# Fitting a helical minibinder to an XRE-family regulator

How can a small helical protein cover a greasy patch while also satisfying the polar groups at its edge? That was the problem posed by this site on a Brevundimonas transcriptional regulator with an XRE-family helix-turn-helix domain, where nonpolar side chains lay beside loops carrying charge and backbone polarity. All structures and binding effects described here were computed, and none of the binders was made or assayed.

Target sequence: MNVYIGARIREERMASGLTQSRLGAAIGVTFQQIQKYERAASRVSVSTMVRIADALKLPIVAFLPPQTFRPVSEEDDRDVRERRELLKAFQKTPPARRGLLLALAREFASDGARAPDM

Starting binder, 67 residues: SEEAAERVKNAYYELAEVFLDIYYDFMERGGEGPGAEETREILSELFPELLALQALYEEMKRELAAQ

Backbone model:
């Protein structure tokens, strides 16, 4: 999992019959830089990923991790919506007031069903 | 239209950038630690949206190329 993007680049490069040197030439980097991408020793920016995808004639999603690393669960649908709504509310809360939200959340978490006012 | 396709392309690449930022930060921590489960959930929620934008952009490109 840690090296997924690099492994995908290597797999698709080899499937296309390209050497690291030829892929590097196609996108304007050295073969050593291609090696770093494939070994996950260097991050691949979106702009670099676009160039690699264009050279291999693939969409960039071909190199991204699949969502299936997580089993689908019926409880997750409601929990995910609630977490997203809470996060959105937190992000819209002025920074000076975010501490109040955190304090309230910690109070509920520390003792379960205690009253909101403490 | 070419303007609509450009906007979809930009949304697709911007979402991909957000996805990659989260992914690389997550993987630098070994994909473990506090918040790992929530991060996996965020990534798994973003990926279908990337697929939808990619599919829309590819369809718009095919329509433009047919003109």
């Amino acid at each position: 999992m840690n090296v997924y993007i690099g492994a995908r680049i290597r797999e698709e490069r080899m499937a296309s019959g390209l050497t690291q040197s030829r892929l590097g030439a196609a996108i304007g980097v050295t073969f050593q830089q291609i090696q770093k991408y494939e070994r996950a020793a260097s991050r691949v920016s979106v702009s670099t990923m676009v160039r690699i995808a264009d050279a291999l004639k693939l969409p960039i999603v071909a190199f991204l991790p699949p969502q299936t690393f997580r089993p689908v669960s019926e409880e997750d649908d409601r929990d995910v919506r609630e977490r997203r709504e809470l996060l959105k509310a937190f992000q819209k809360t002025p920074p000076a007031r975010r501490g109040l939200l955190l304090a309230l959340a910690r109070e509920f978490a520390s003792d379960g069903a205690r009253a909101p006012d403490m | 239209s070419e303007e609509a396709a450009e906007r979809v392309k930009n949304a697709y690449y911007e979402l991909a950038e957000v996805f990659l930022d989260i992914y690389y930060d997550f993987m630098e921590r070994g994909g473990e630690g506090p918040g790992a489960e929530e991060t996996r959930e965020i990534l798994s929620e973003l990926f279908p949206e990337l697929l939808a934008l990619q599919a829309l952009y590819e369809e718009m490109k095919r329509e433009l190329a047919a003109q």

The binder's first helix lay across the target's Ile5, Val46, Met49, Val50, Ile60 and Leu64 and reached Arg43. Its second helix met the target between Pro59 and Pro66. Each candidate was built from the running best, initially the starting binder, and compared with it. Every change refers to a binder residue.

## 1. Y24M

The predicted effect of Y24M was strongly negative. In the binder's first helix, Tyr24 had rested against the target's Ile5 and Arg43 and hydrogen-bonded to the backbone of Val44. With methionine, no reliable pose emerged. This flexible side chain has neither ring nor hydroxyl, and either loss could have mattered. The starting binder remained the running best.

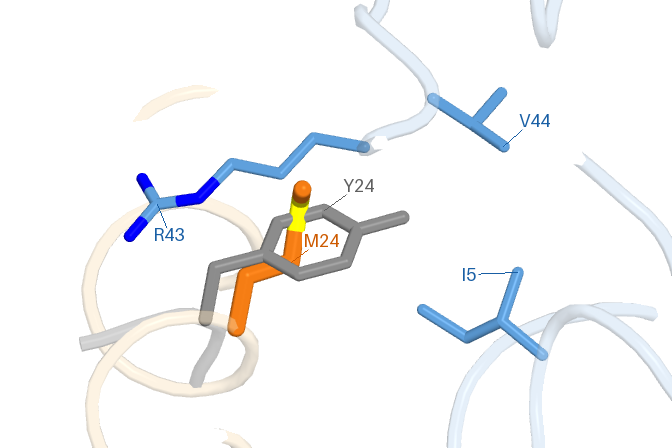
Y24M near Ile5, Arg43 and Val44, with the variant laid onto the earlier pose (old side chain gray, new one orange, target residues blue). These views use one predicted model apiece and draw its polar contacts as dashes; the text goes by what most predictions agree on, which may be fewer bonds.

## 2. F19Y, Y23K and Y24F

Together, F19Y, Y23K and Y24F had a large negative predicted effect and were discarded. In the first helix, Phe19 had contacted the target's Leu64, and Tyr23 its Ile5 and Pro65. The changes added a hydroxyl and a charge near nonpolar surface while removing the hydroxyl of Tyr24. The binder's placement became uncertain, and no single change could be blamed.

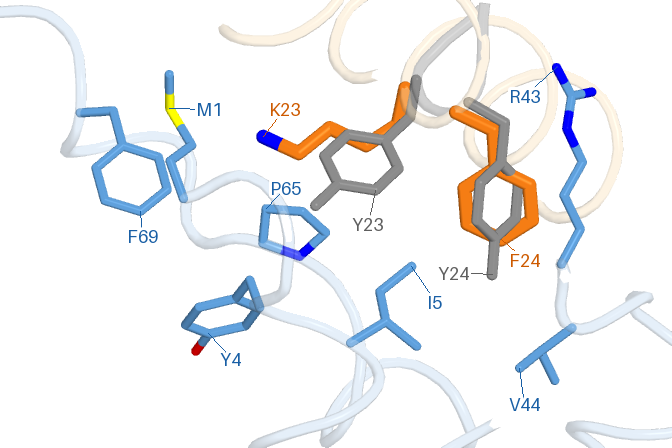
Y24F and Y23K, laid onto the earlier pose, near the target's Ile5, Arg43, Val44 and Pro65.

## 3. Y24N and F47Y

For Y24N with F47Y, the predicted effect was sharply negative, and neither was kept. Asparagine can form hydrogen bonds but is probably too short to stand in for Tyr24. In the second helix, Phe47 had lain against the target's Leu64 and Pro66, where an added hydroxyl might lack a partner. No dependable pose was found, and the two effects could not be separated.

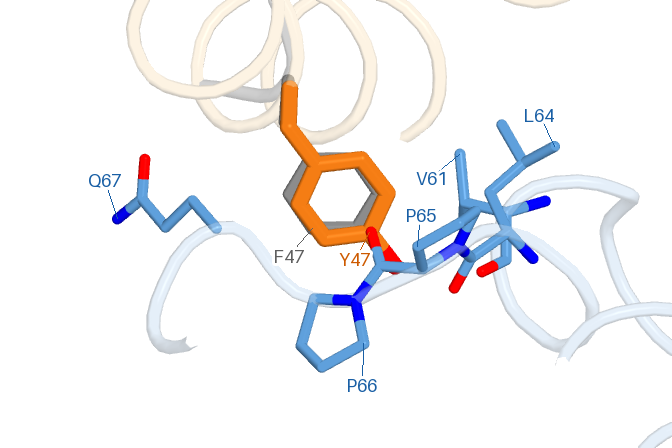
F47Y, laid onto the earlier pose, beside the target's Leu64, Pro65 and Pro66.

## 4. Y24F

Y24F alone gave a strongly negative predicted effect and was dropped. Phenylalanine retained the ring that had met the target's Ile5 and Arg43, yet the binder had no well-defined position. Only the hydroxyl had gone, which suggested that the hydrogen bond to the target's Val44 backbone helped anchor the interface. Methionine and asparagine plausibly could not reproduce that bond either.

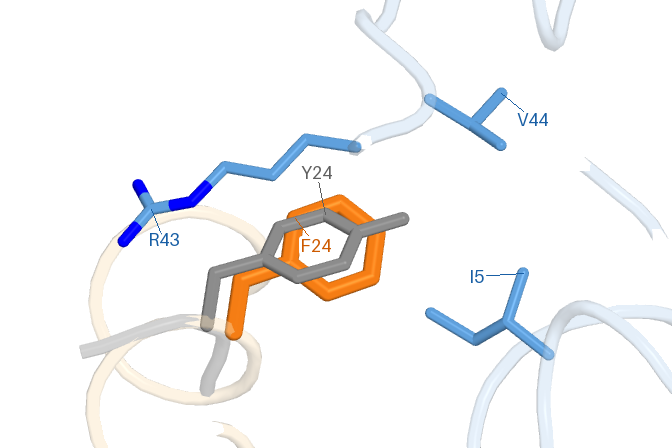
Y24F, laid onto the earlier pose, with the target's Ile5, Arg43 and Val44.

## 5. F19A and E37D

The pair F19A and E37D had a negative predicted effect, leaving the running best unchanged. Alanine removed the ring that had covered the target's Leu64, whereas Glu37, in the binder's second helix, had made no lasting target contact. The complex could not be modelled reliably. Lost nonpolar surface was the likelier cause, although aspartate also tends to weaken helices.

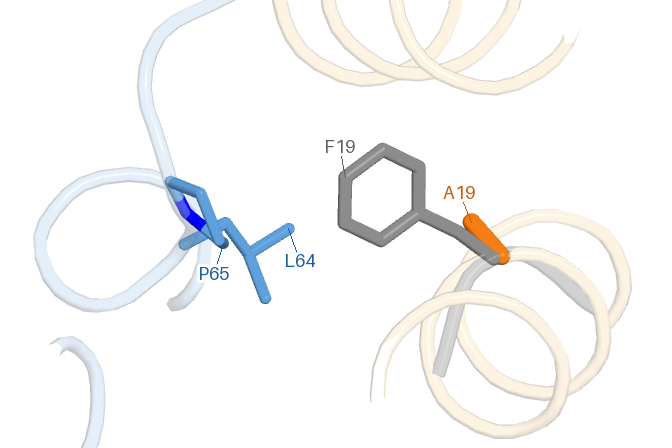
F19A, laid onto the earlier pose, near the target's Leu64 and Pro65.

## 6. Y23D, R40M and F47Y

Combining Y23D, R40M and F47Y produced a large negative predicted effect, so all were set aside. Aspartate put a short, charged group where a ring had met the target's Ile5 and Pro65, and Phe47 gained a hydroxyl near the target's Leu64. Arg40, in the second helix, had lacked a steady partner. The pose was unresolved, perhaps because nonpolar contacts had become more polar.

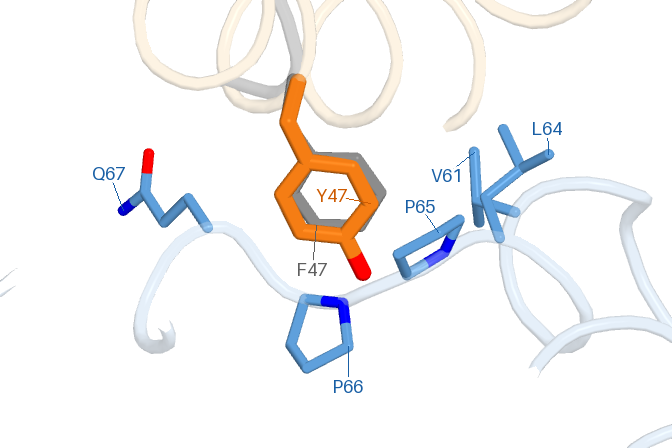
F47Y, laid onto the earlier pose, facing the target's Val61 and Leu64 to Gln67.

## 7. L20I, E28F and L51I

With L20I, E28F and L51I, the predicted effect was heavily negative, and the running best stood. In the first helix, Leu20 had nestled among the target's Val46, Met49 and Leu64, and Glu28 had formed a salt bridge with its Arg43. In the second, Leu51 had touched the target's Val61. No trustworthy pose remained. Phenylalanine cannot form the salt bridge, and isoleucine branches closer to the backbone than leucine, so either charge or shape could have been responsible.

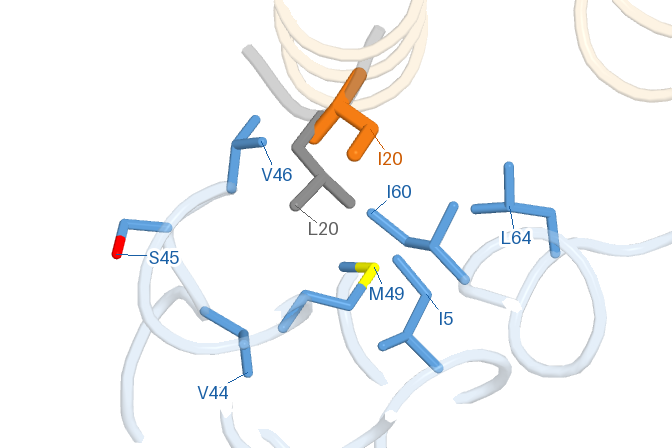
L20I among the target's Val46, Met49, Ile60 and Leu64.

## 8. Y12L, Y23W and Q54N

The predicted effect of Y12L, Y23W and Q54N was positive, and this candidate became the running best. Leu12, in the first helix, gave up tyrosine's contacts with the target's Ile60 and Val61. Trp23 kept the target's Pro65 but not Ile5, and Asn54, in the second helix, kept Val61 but not Pro59.

The pose shifted, bringing the binder's Ser44 against the target's Gln67 and the binder's Leu50 against Leu64. Tryptophan's broad face may have suited the proline, or the repositioning may have helped, but no change was isolated.

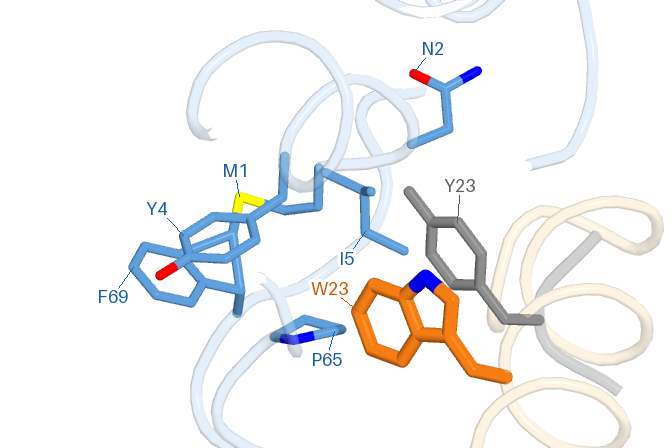
Y23W near the target's Asn2, Ile5 and Pro65.

## 9. F19M and G31M

F19M and G31M together had a strongly negative predicted effect and were not retained. The binder's Phe19 had now been touching the target's Leu64 and Pro65, while Gly31 sat in a binder loop without a steady target contact. The candidate could not be placed with any certainty. Methionine may have replaced the flat ring poorly, or the loop may have needed glycine's backbone freedom.

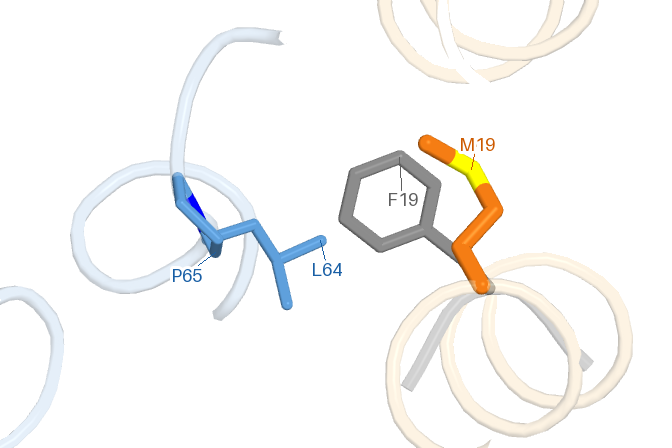
F19M, laid onto the earlier pose, next to the target's Leu64 and Pro65.

## 10. L12I

The predicted effect of L12I was roughly neutral, so Leu12 stayed. Isoleucine reached the target's Ile60, whereas leucine had made no persistent contact. The new contact brought no evident benefit, suggesting that this position contributed little in the current pose.

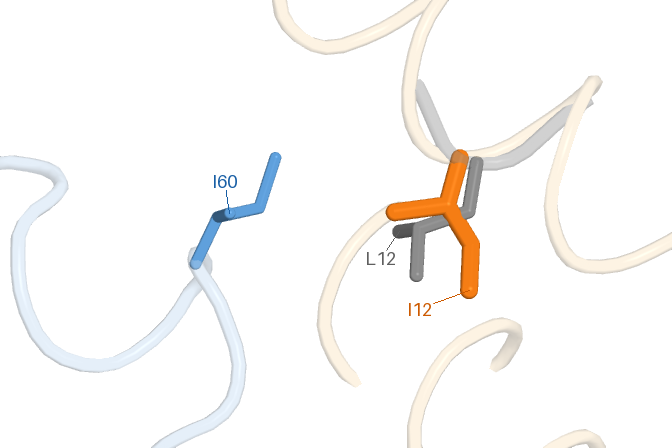
L12I beside the target's Ile60, with the old binder laid onto the new pose.

## 11. N54Q

Reverting with N54Q had a negligible predicted effect, and Asn54 was retained. The longer glutamine touched the target's Pro59 as well as Val61, and a shift brought the binder's Tyr24 against the target's Val44. Either amide seemed acceptable, making Q54N an unlikely sole source of the gain in candidate 8.

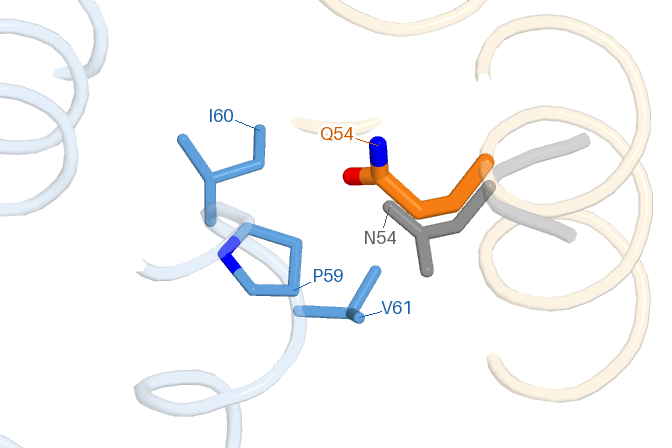
N54Q near the target's Pro59, Ile60 and Val61.

## 12. L51F

L51F had a negative predicted effect and was discarded. The binder's Leu51 had only grazed the target's Val61, and phenylalanine made fuller contact. However, the pose moved, and the target's Gln67 gained the binder's Phe47 while losing its Ser44. The larger ring may have improved local packing at the expense of the overall fit.

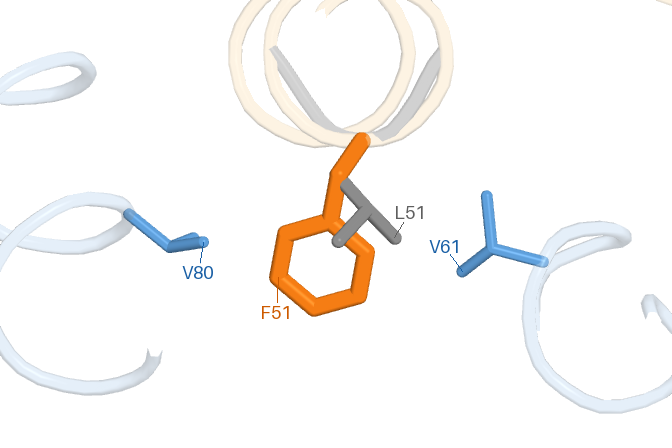
L51F with the target's Val61 and Val80, the old binder laid onto the new pose.

## 13. E17D, L20A and W23E

For E17D, L20A and W23E, the predicted effect was large and negative, and none was carried forward. These first-helix changes shortened the side chain touching the target's Val46, trimmed the leucine among Val46, Met49 and Leu64, and replaced the ring on Pro65 with a charge. No credible pose resulted. The loss of so much nonpolar surface was a plausible cause, though each change's share was unknown.

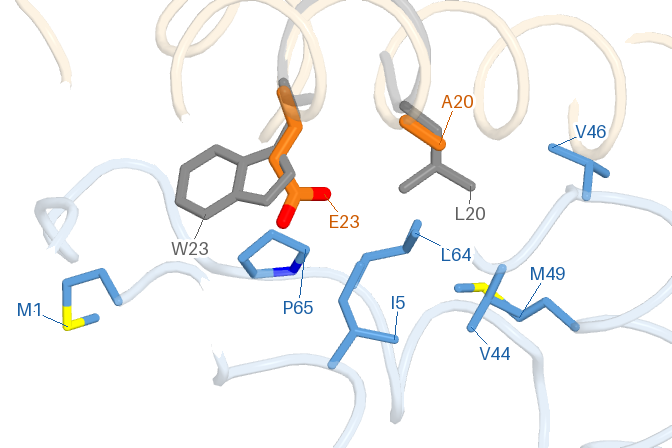
W23E and L20A, laid onto the earlier pose, near the target's Val46, Met49, Leu64 and Pro65.

## 14. E28Q, E32R and R40K

The set E28Q, E32R and R40K gave a negative predicted effect, leaving the running best in place. Neutral Gln28 lost the salt bridge to the target's Arg43, and binder loop position 32 remained without a steady partner. Arg40 had sat near the like charge of the target's Arg70, whereas Lys40 touched the target's Phe69.

As the pose shifted, the binder's Tyr24 gained contact with Val44, but its Asp25 lost Arg43 and its Ser44 lost Gln67. Losing the charge pairing at Arg43 probably outweighed any relief of repulsion.

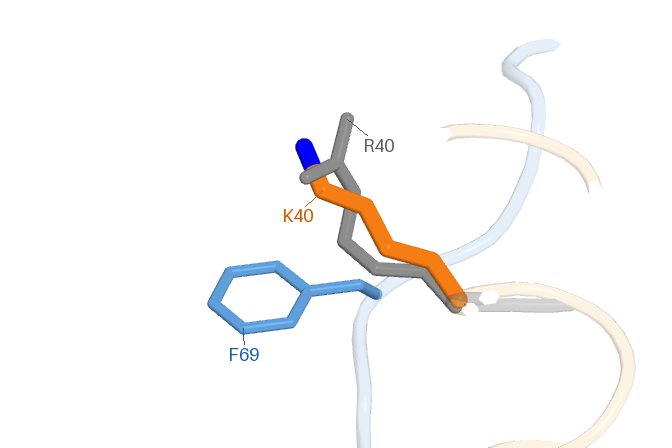
R40K beside the target's Phe69, with the old binder laid onto the new pose.

## 15. P48D

A positive predicted effect followed P48D, making this candidate the running best. Neither proline nor aspartate at this second-helix position held a steady target contact, and the binder's Leu50 lost its contact with the target's Leu64. The contacts therefore did not explain the gain. Replacing proline restores a backbone NH, which may have favored the helix.

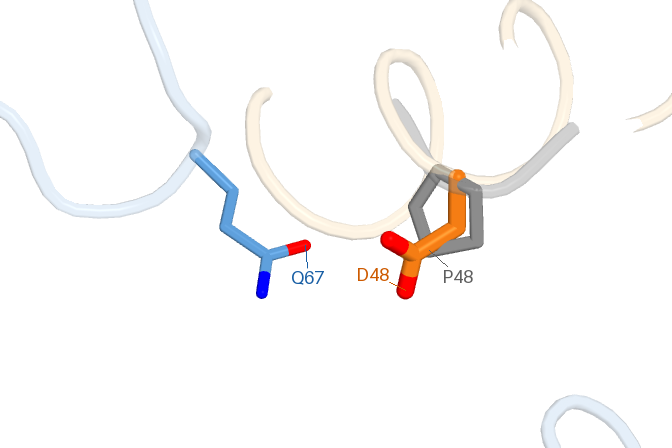
P48D and the target's Gln67, with the old binder laid onto the new pose.

## 16. E41R and L50I

E41R with L50I had a positive predicted effect, and both entered the running best. In the second helix, position 41 had no lasting target contact with either charge. Leu50 had merely brushed the target's Val61 and Leu64, whereas Ile50 settled against Leu64. The pose shifted, and the binder's Phe19 reached the target's Gln67. Closer packing along this loop was a reasonable explanation, but a contribution from Arg41 could not be excluded.

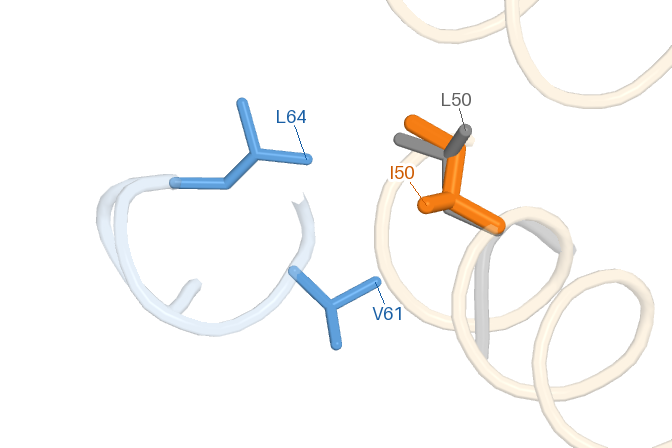
L50I near the target's Val61 and Leu64, with the old binder laid onto the new pose.

## 17. F19W

The predicted effect of F19W was negative, so Phe19 was kept. Phenylalanine had contacted the target's Leu64, Pro65 and Gln67. Tryptophan retained Leu64 and Pro65 but lost Gln67, as did the binder's Leu43 in the shifted pose. The larger ring apparently fitted this loop less well.

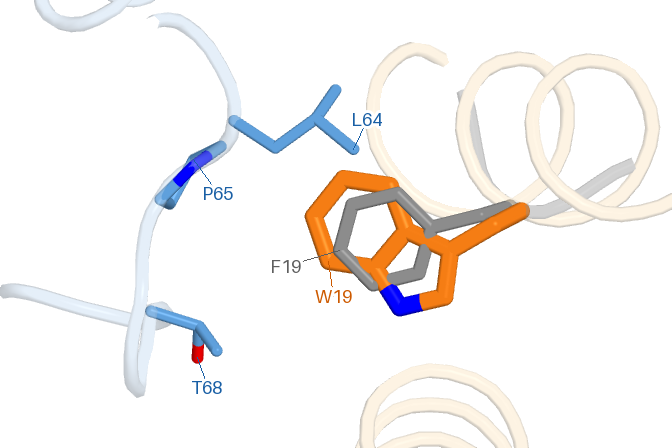
F19W near the target's Leu64, Pro65 and Thr68, with the old binder laid onto the new pose.

## The resulting design

Candidate 16 was the best overall, carrying Y12L, Y23W, E41R, P48D, L50I and Q54N. Its interface was modelled with confidence, and its predicted binding was far better than that of the starting binder.

Final sequence: SEEAAERVKNALYELAEVFLDIWYDFMERGGEGPGAEETRRILSELFDEILALNALYEEMKRELAAQ

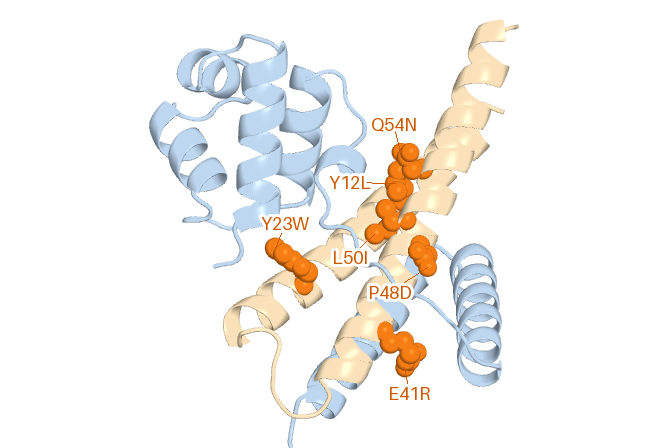
The final complex, with the target pale blue, the binder pale orange and side chains that differ from the start shown as orange spheres.

## What this target wants from a binder

The predictions favored tyrosine at binder position 24, with its ring against the target's Ile5 and Arg43 and its hydroxyl available to the Val44 backbone. They also favored keeping the binder's acidic Asp25 and Glu28 beside Arg43, though that evidence came from combined changes.

The preferred nonpolar face placed the binder's Leu20 among the target's Val46, Met49 and Leu64, Trp23 across Asn2, Ile5 and Pro65, and Phe19 and Phe47 along the loop from Leu64 to Gln67. The binder's aliphatic Ile50 and Leu51 covered Leu64 and Val61, while positions 12 and 54 tolerated conservative swaps. Away from direct contact, aspartate was preferred to proline at binder position 48.

The predictions argued most clearly against removing the Tyr24 hydroxyl, and also against enlarging Phe19 or Leu51. Less directly, they disfavored shrinking Phe19 or Leu20, adding a hydroxyl to Phe47, or placing a charge at binder position 23. Side-chain shape and polar pairing appeared to matter more than simply adding contacts.